# Minibinder mutations against a bacterial phosphotyrosine protein phosphatase I domain-containing protein

Target sequence: MTRPLRVVFVCAQNKLRSPTAEAVFRTMDGWEVTSAGTNRDAITPVSRDLLEWADVAVCMEKRHRDVLRQQFRGALPDERLVTLGIPDDYEFMDAALVALLERLVPWRLDGVTPRMDA

Starting binder sequence: MSEESREAAERLIREMREAIEIRNVKRLLIRAIDYADDLVHVASGVDGRLKEEAAGYISELFRAVDPGFSQEERRRRAIAATRGAIEVARRLLA

In silico complex, binder last:
């Protein structure tokens, strides 16, 4: 029996893309999901505690991953900081965004497993 | 166009050419999507038409992820879209 995979979805403001991803995957069997933003004024700013909780951080863009790597070194190994490449062109729960997330997220996270508890 | 944008476009051309040589199709797609996303950002500050073209190639890369495609078809689509993005970057530099 294994614990759920802990996934944090990350964009800049935590208003549109990452909350949509959280909503889409809220009911995914075997996953525990949340979302955050890289900007200090985000709705839920990323913290070291959040990244230490996570098994994987799913960033909408490469620049979001780069912020996590630079500002929170050691909280989550680099190989667990992944990107989707989804630009800031979508409203919350936009049908096109939902379709992209449903295709890209499972594909990107295939084979990712919970970290070993220390 | 700023010197920073010129340098970014030149770097992206090199990176995208390297990505095409990646044997593993999933890694190729991941790298190509990352670089094309960076290209959209660079183009958005320079030329809106070229920005839209780059975004179109990202859409093609997303389509290549479709589970119905063979690995050979995915690779073909990924390379074609990445070459299109390279051409957009070259036109930014023109």
């Amino acid at each position: 029996m294994t614990r759920p995979l802990r996934v944090v979805f990350v964009c800049a403001q935590n208003k549109l893309r990452s909350p949509t991803a959280e909503a889409v995957f809220r009911t995914m069997d075997g996953w525990e999901v949340t979302s955050a933003g890289t900007n200090r004024d985000a709705i839920t700013p990323v913290s070291r505690d959040l990244l230490e909780w996570a098994d994987v951080a799913v960033c909408m863009e490469k620049r979001h991953r780069d912020v996590l790597r630079q500002q929170f070194r050691g909280a989550l190994p680099d190989e667990r900081l992944v990107t989707l490449g989804i630009p800031d062109d979508y409203e919350f729960m936009d049908a096109a965004l939902v379709a992209l997330l449903e295709r890209l997220v499972p594909w990107r996270l295939d084979g990712v497993t919970p970290r070993m508890d220390a | 166009m700023s010197e920073e944008s010129r340098e970014a476009a030149e770097r992206l051309i090199r990176e995208m050419r390297e990505a095409i040589e990646i044997r593993n199709v999933k890694r190729l797609l991941i790298r190509a999507i990352d670089y094309a996303d960076d290209l959209v950002h660079v183009a958005s500050g320079v030329d809106g038409r070229l920005k839209e073209e780059a975004a179109g190639y990202i859409s093609e890369l997303f389509r290549a992820v479709d589970p119905g495609f063979s690995q050979e078809e995915r690779r073909r689509r990924a390379i074609a879209a990445t070459r299109g993005a390279i051409e957009v970057a070259r036109r930014l530099l023109a």

All structures and effects on binding described here are computed estimates, untested by experiment.

## K26H

Q: Is K26H likely to harm binding relative to the starting design, which is the reference until a candidate outranks it?

A: Yes, it is predicted to be very harmful. In binder helix 2, K26 lies against target W107 and hydrogen-bonds to its backbone. The shorter histidine may be unable to do both, but this candidate cannot be placed reliably on the target.

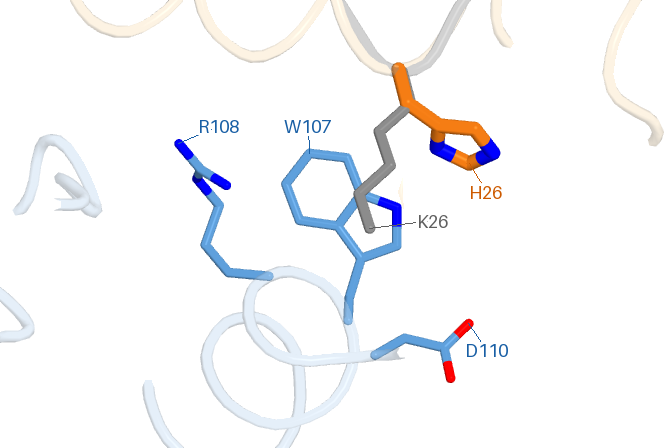
K26H overlaid on the reference pose, with the old side chain gray, the new one orange, and target W107, R108 and D110 blue. In every panel, a dashed line is a polar contact in that particular model; the text follows the consensus of the predictions, so the two can differ.

## V65Q

Q: Does V65Q improve complementarity with the target?

A: No, predicted binding worsens greatly. V65, in binder helix 3, rests against R103, L104 and W107 of a target helix. A longer, polar glutamine probably suits this largely nonpolar patch poorly, though the candidate's pose is too uncertain to show its contacts.

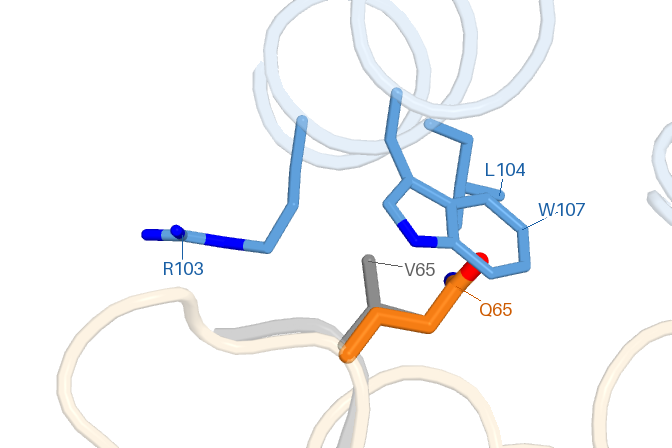
V65Q overlaid on the reference pose, beside target R103, L104 and W107.

## D38E

Q: Will the target be bound less tightly after D38E?

A: No, it is predicted to be bound more tightly, and this candidate becomes the reference. Either acid at this helix 2 position forms a salt bridge with target K62. Glutamate's extra methylene may ease that pairing, and binder D37 also gains contact with target E61.

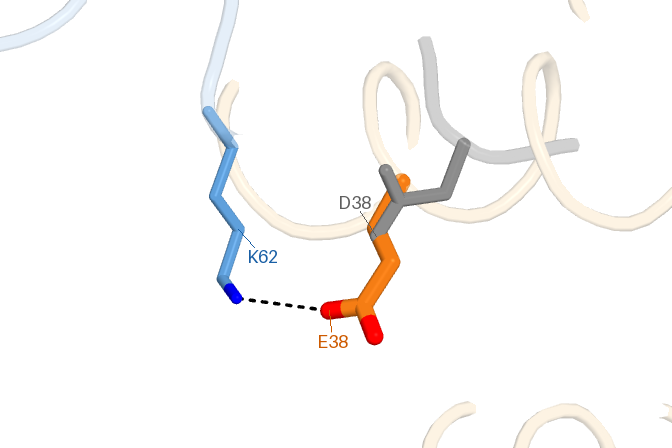
D38E beside target K62.

## F62H

Q: Is the interaction likely to be reinforced by F62H?

A: Yes, it is predicted to be greatly reinforced, and F62H joins D38E in the reference. In binder helix 3, F62 touches target G85, I86, L100 and L104. Histidine keeps the leucine contacts and hydrogen-bonds to the backbone of target L84, although binder D34 loses its bond to target T83. A polar ring plausibly suits this boundary between nonpolar side chains and loop backbone.

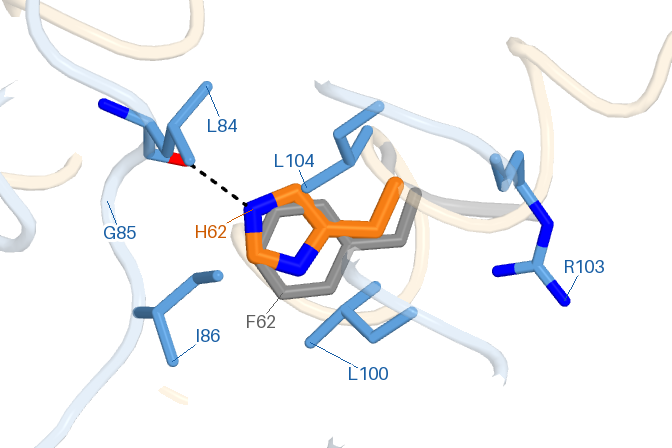
F62H among target L84, G85, I86, L100 and L104.

## D37Y

Q: Is the D37Y candidate going to bind the target worse?

A: Yes, it is expected to bind far worse. D37, in binder helix 2, sits against the like-charged target E61 and hydrogen-bonds to the backbone of target K62. Tyrosine bonds to E61 and reaches target P87, but binder positions 37 and 38 both stop packing against K62. The bulky ring may shift the helix unfavorably.

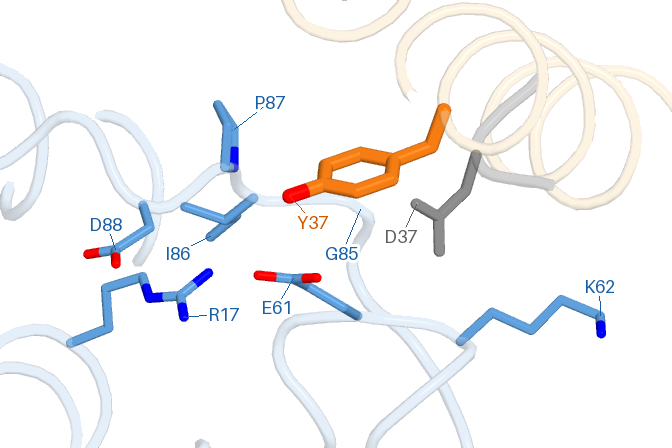
D37Y near target E61, K62, G85 and P87.

## I58L

Q: Is I58L likely to be harmful to binding?

A: No, it is predicted to help, and the reference now carries D38E/F62H/I58L. In binder helix 3, I58 only grazes target G85, whereas leucine settles against target P87. Branching farther from the backbone may fit this loop better. Elsewhere, binder I33 meets target G85, binder D34 regains its bond to target T83, and binder K51 pairs with target D89, while binder D37 lets go of target K62.

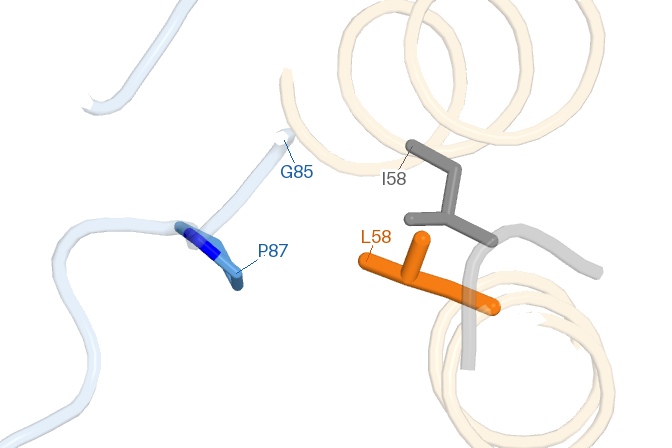
I58L beside target G85 and P87.

## I33K

Q: Does I33K improve the fit at the interface?

A: No, modeled binding becomes much weaker. I33, in binder helix 2, rests on target G85, while lysine merely brushes target L84, G85, L104 and W107. The likely cost is a charge left without a partner in mostly nonpolar surroundings.

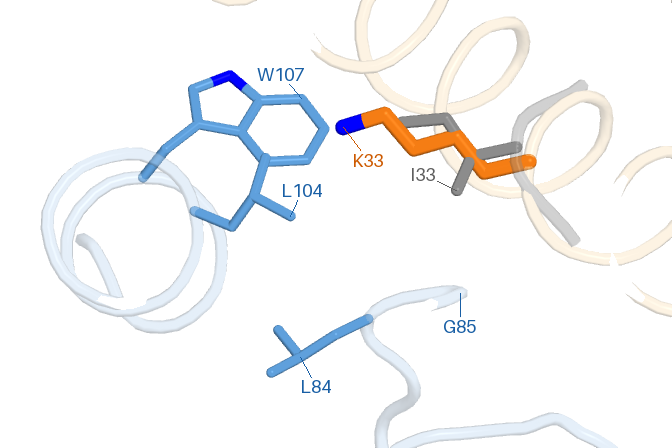
I33K among target L84, G85, L104 and W107.

## I33M

Q: Will the target be held less tightly after I33M?

A: No, predicted binding is about equally tight, and the reference keeps I33. Methionine exchanges the contact with target G85 for one with target W107. One nonpolar contact seems to compensate for the other.

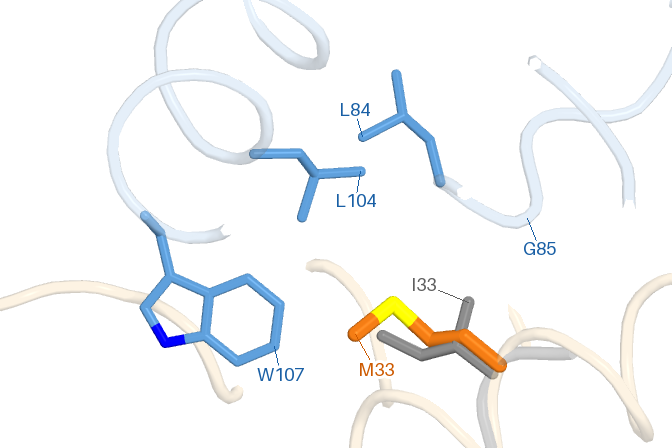
I33M among target L84, G85, L104 and W107.

## I30N

Q: Is I30N likely to reinforce the interaction?

A: No, it is predicted to undermine it severely. I30, in binder helix 2, lies against target W107 and R108. Asparagine still touches R108 but replaces the packing against W107 with a hydrogen bond. Despite new polar contacts elsewhere, the loss of nonpolar cover for the tryptophan appears to dominate.

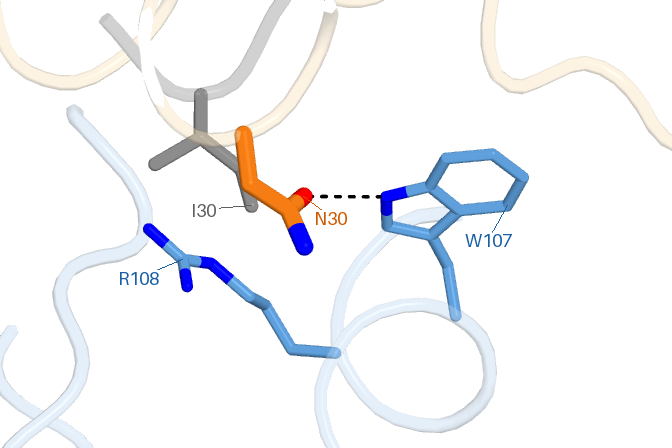
I30N beside target W107 and R108.

## H41K

Q: Is the H41K candidate going to bind worse?

A: No, it is expected to bind about equally, so H41 stays. This helix 2 histidine leans on target R63. Lysine does too, and adds a salt bridge with target E61. Repulsion from R63 and the lost pairing of binder K51 with target D89 may cancel that gain.

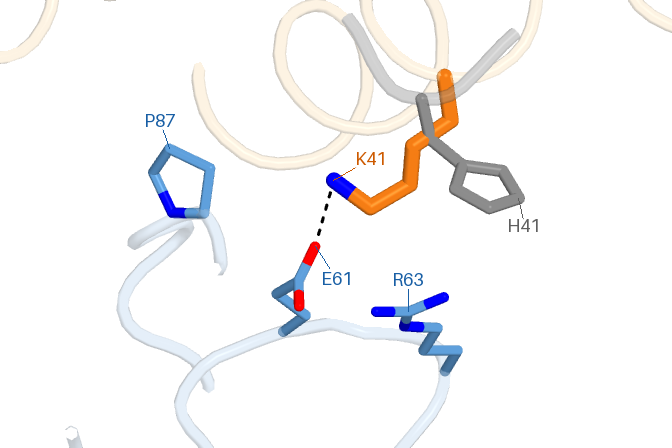
H41K near target E61, R63 and P87.

## I33L

Q: Is I33L likely to harm binding?

A: No, it is predicted to be roughly neutral, and the reference is unchanged. Like methionine, leucine contacts target W107 instead of G85, and here binder H62 also loses touch with target L104. Position 33 seems to accept various nonpolar shapes.

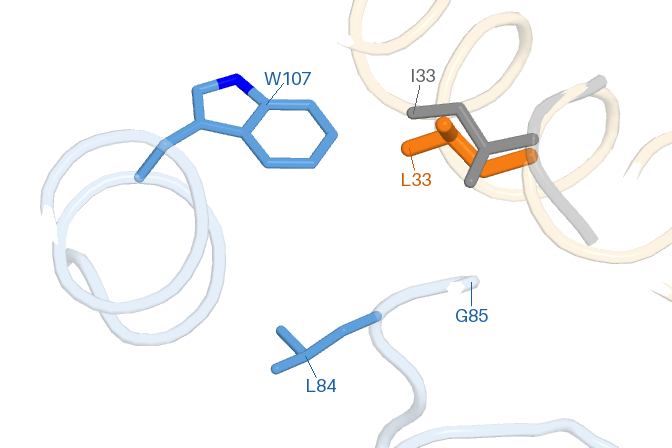
I33L beside target L84, G85 and W107.

## L29E

Q: Does L29E improve complementarity at the interface?

A: No, computed binding worsens. L29, in binder helix 2, sits against target W107. Glutamate keeps that contact and adds a hydrogen bond, while binder V65 loses contact with target L104. The bond probably does not repay the cost of drawing a carboxylate partly out of water.

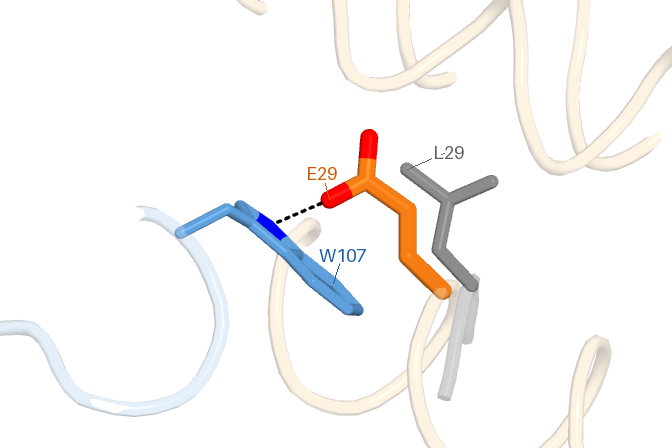
L29E beside target W107.

## D37R

Q: Will the target be bound less tightly after D37R?

A: Yes, far less tightly, by prediction. Arginine turns the charge mismatch with target E61 into a salt bridge, but it nears the positive target R63 and extends to target P87. Binder K51 also parts from target D89. Since tyrosine fares similarly, excess size is a plausible shared cause.

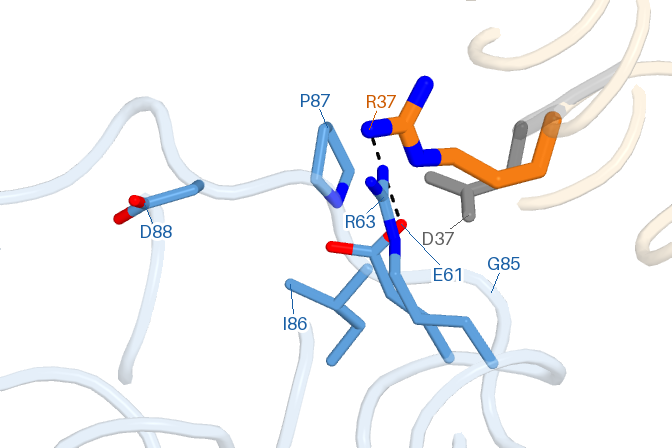
D37R near target E61, R63, G85 and P87.

## D37V

Q: Is the interaction likely to be strengthened by D37V?

A: No, its predicted strength is about the same, and D37 is retained. Valine touches target E61 and G85 as aspartate does, without the repulsion. Binder H41 gains a hydrogen bond to E61, while binder K51 loses its salt bridge with target D89. Compactness appears to matter more than charge here.

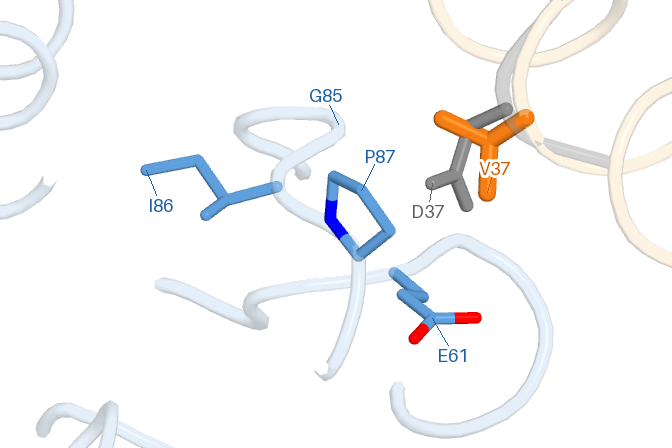
D37V near target E61, G85, I86 and P87.

## H41Q

Q: Is the H41Q candidate going to bind the target worse?

A: Yes, it is expected to bind worse. Glutamine keeps histidine's contact with target R63 and hydrogen-bonds to it as well. However, binder I33, L58 and K51 disengage from target G85, P87 and D89, respectively. Leaving that loop may outweigh new polar contacts with target K62 and R65.

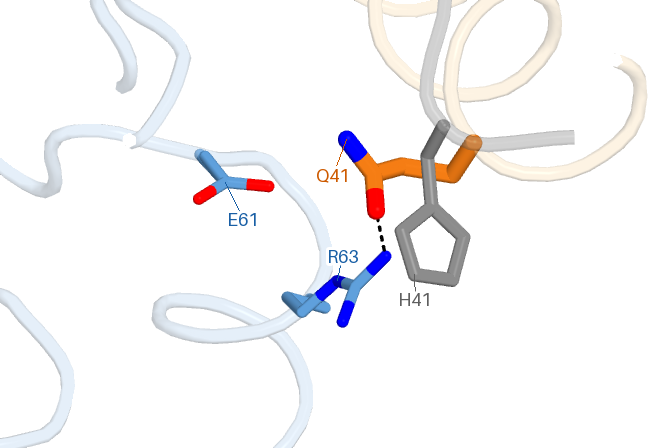
H41Q beside target E61 and R63.

## H62N

Q: Is H62N likely to be harmful to binding?

A: Yes, it is predicted to be harmful, so H62 stays. In the current reference, this histidine hydrogen-bonds to the backbone of target G85 and touches target L100 and L104. Asparagine does the same, so local contacts do not explain the decline. As with H41Q, the cause may be binder I33, L58 and K51 losing their hold on the target loop.

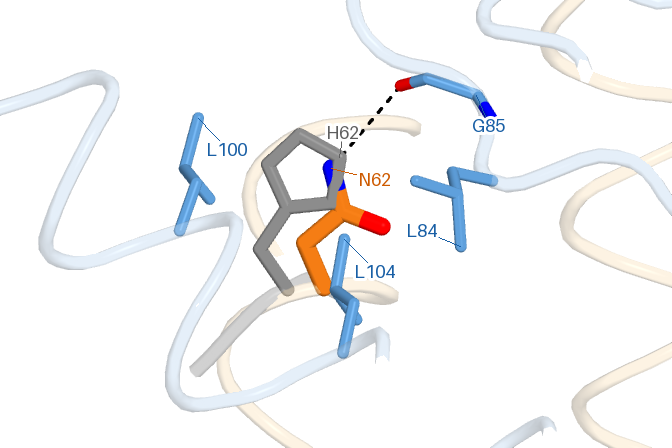
H62N among target L84, G85, L100 and L104.

## The final design and what the target favors

The best candidate overall carries D38E/F62H/I58L and is predicted to bind far better than the starting design, with a confidently modeled interface.

Final binder sequence: MSEESREAAERLIREMREAIEIRNVKRLLIRAIDYADELVHVASGVDGRLKEEAAGYLSELHRAVDPGFSQEERRRRAIAATRGAIEVARRLLA

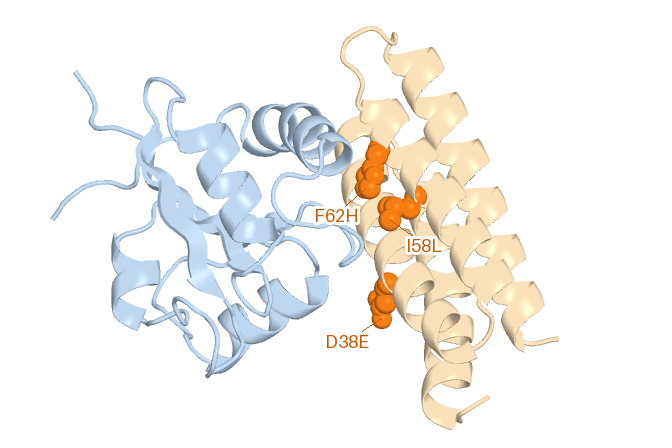
The final complex, with the target pale blue, the binder pale orange and the D38E/F62H/I58L side chains as orange spheres.

Around target W107, the predictions favor nonpolar side chains at binder positions 29, 30 and 65, plus a lysine at 26 that reaches the target backbone. Along the target loop from L84 to D89, they favor leucine at binder position 58 and isoleucine, leucine or methionine at 33. At binder position 62 they prefer histidine, which combines a backbone hydrogen bond with packing against target L100 and L104, to either phenylalanine or asparagine.

Near the charged target residues E61, K62 and R63, the models favor a compact residue at binder position 37 and histidine or lysine over glutamine at 41. They also prefer glutamate to aspartate at 38, although its salt bridge is absent from the final model.

The predictions argue against bulk at binder position 37, lysine at 33, histidine at 26 and polar replacements for the nonpolar residues around target W107. A new hydrogen bond or salt bridge seems worth little against this target when it costs nonpolar packing.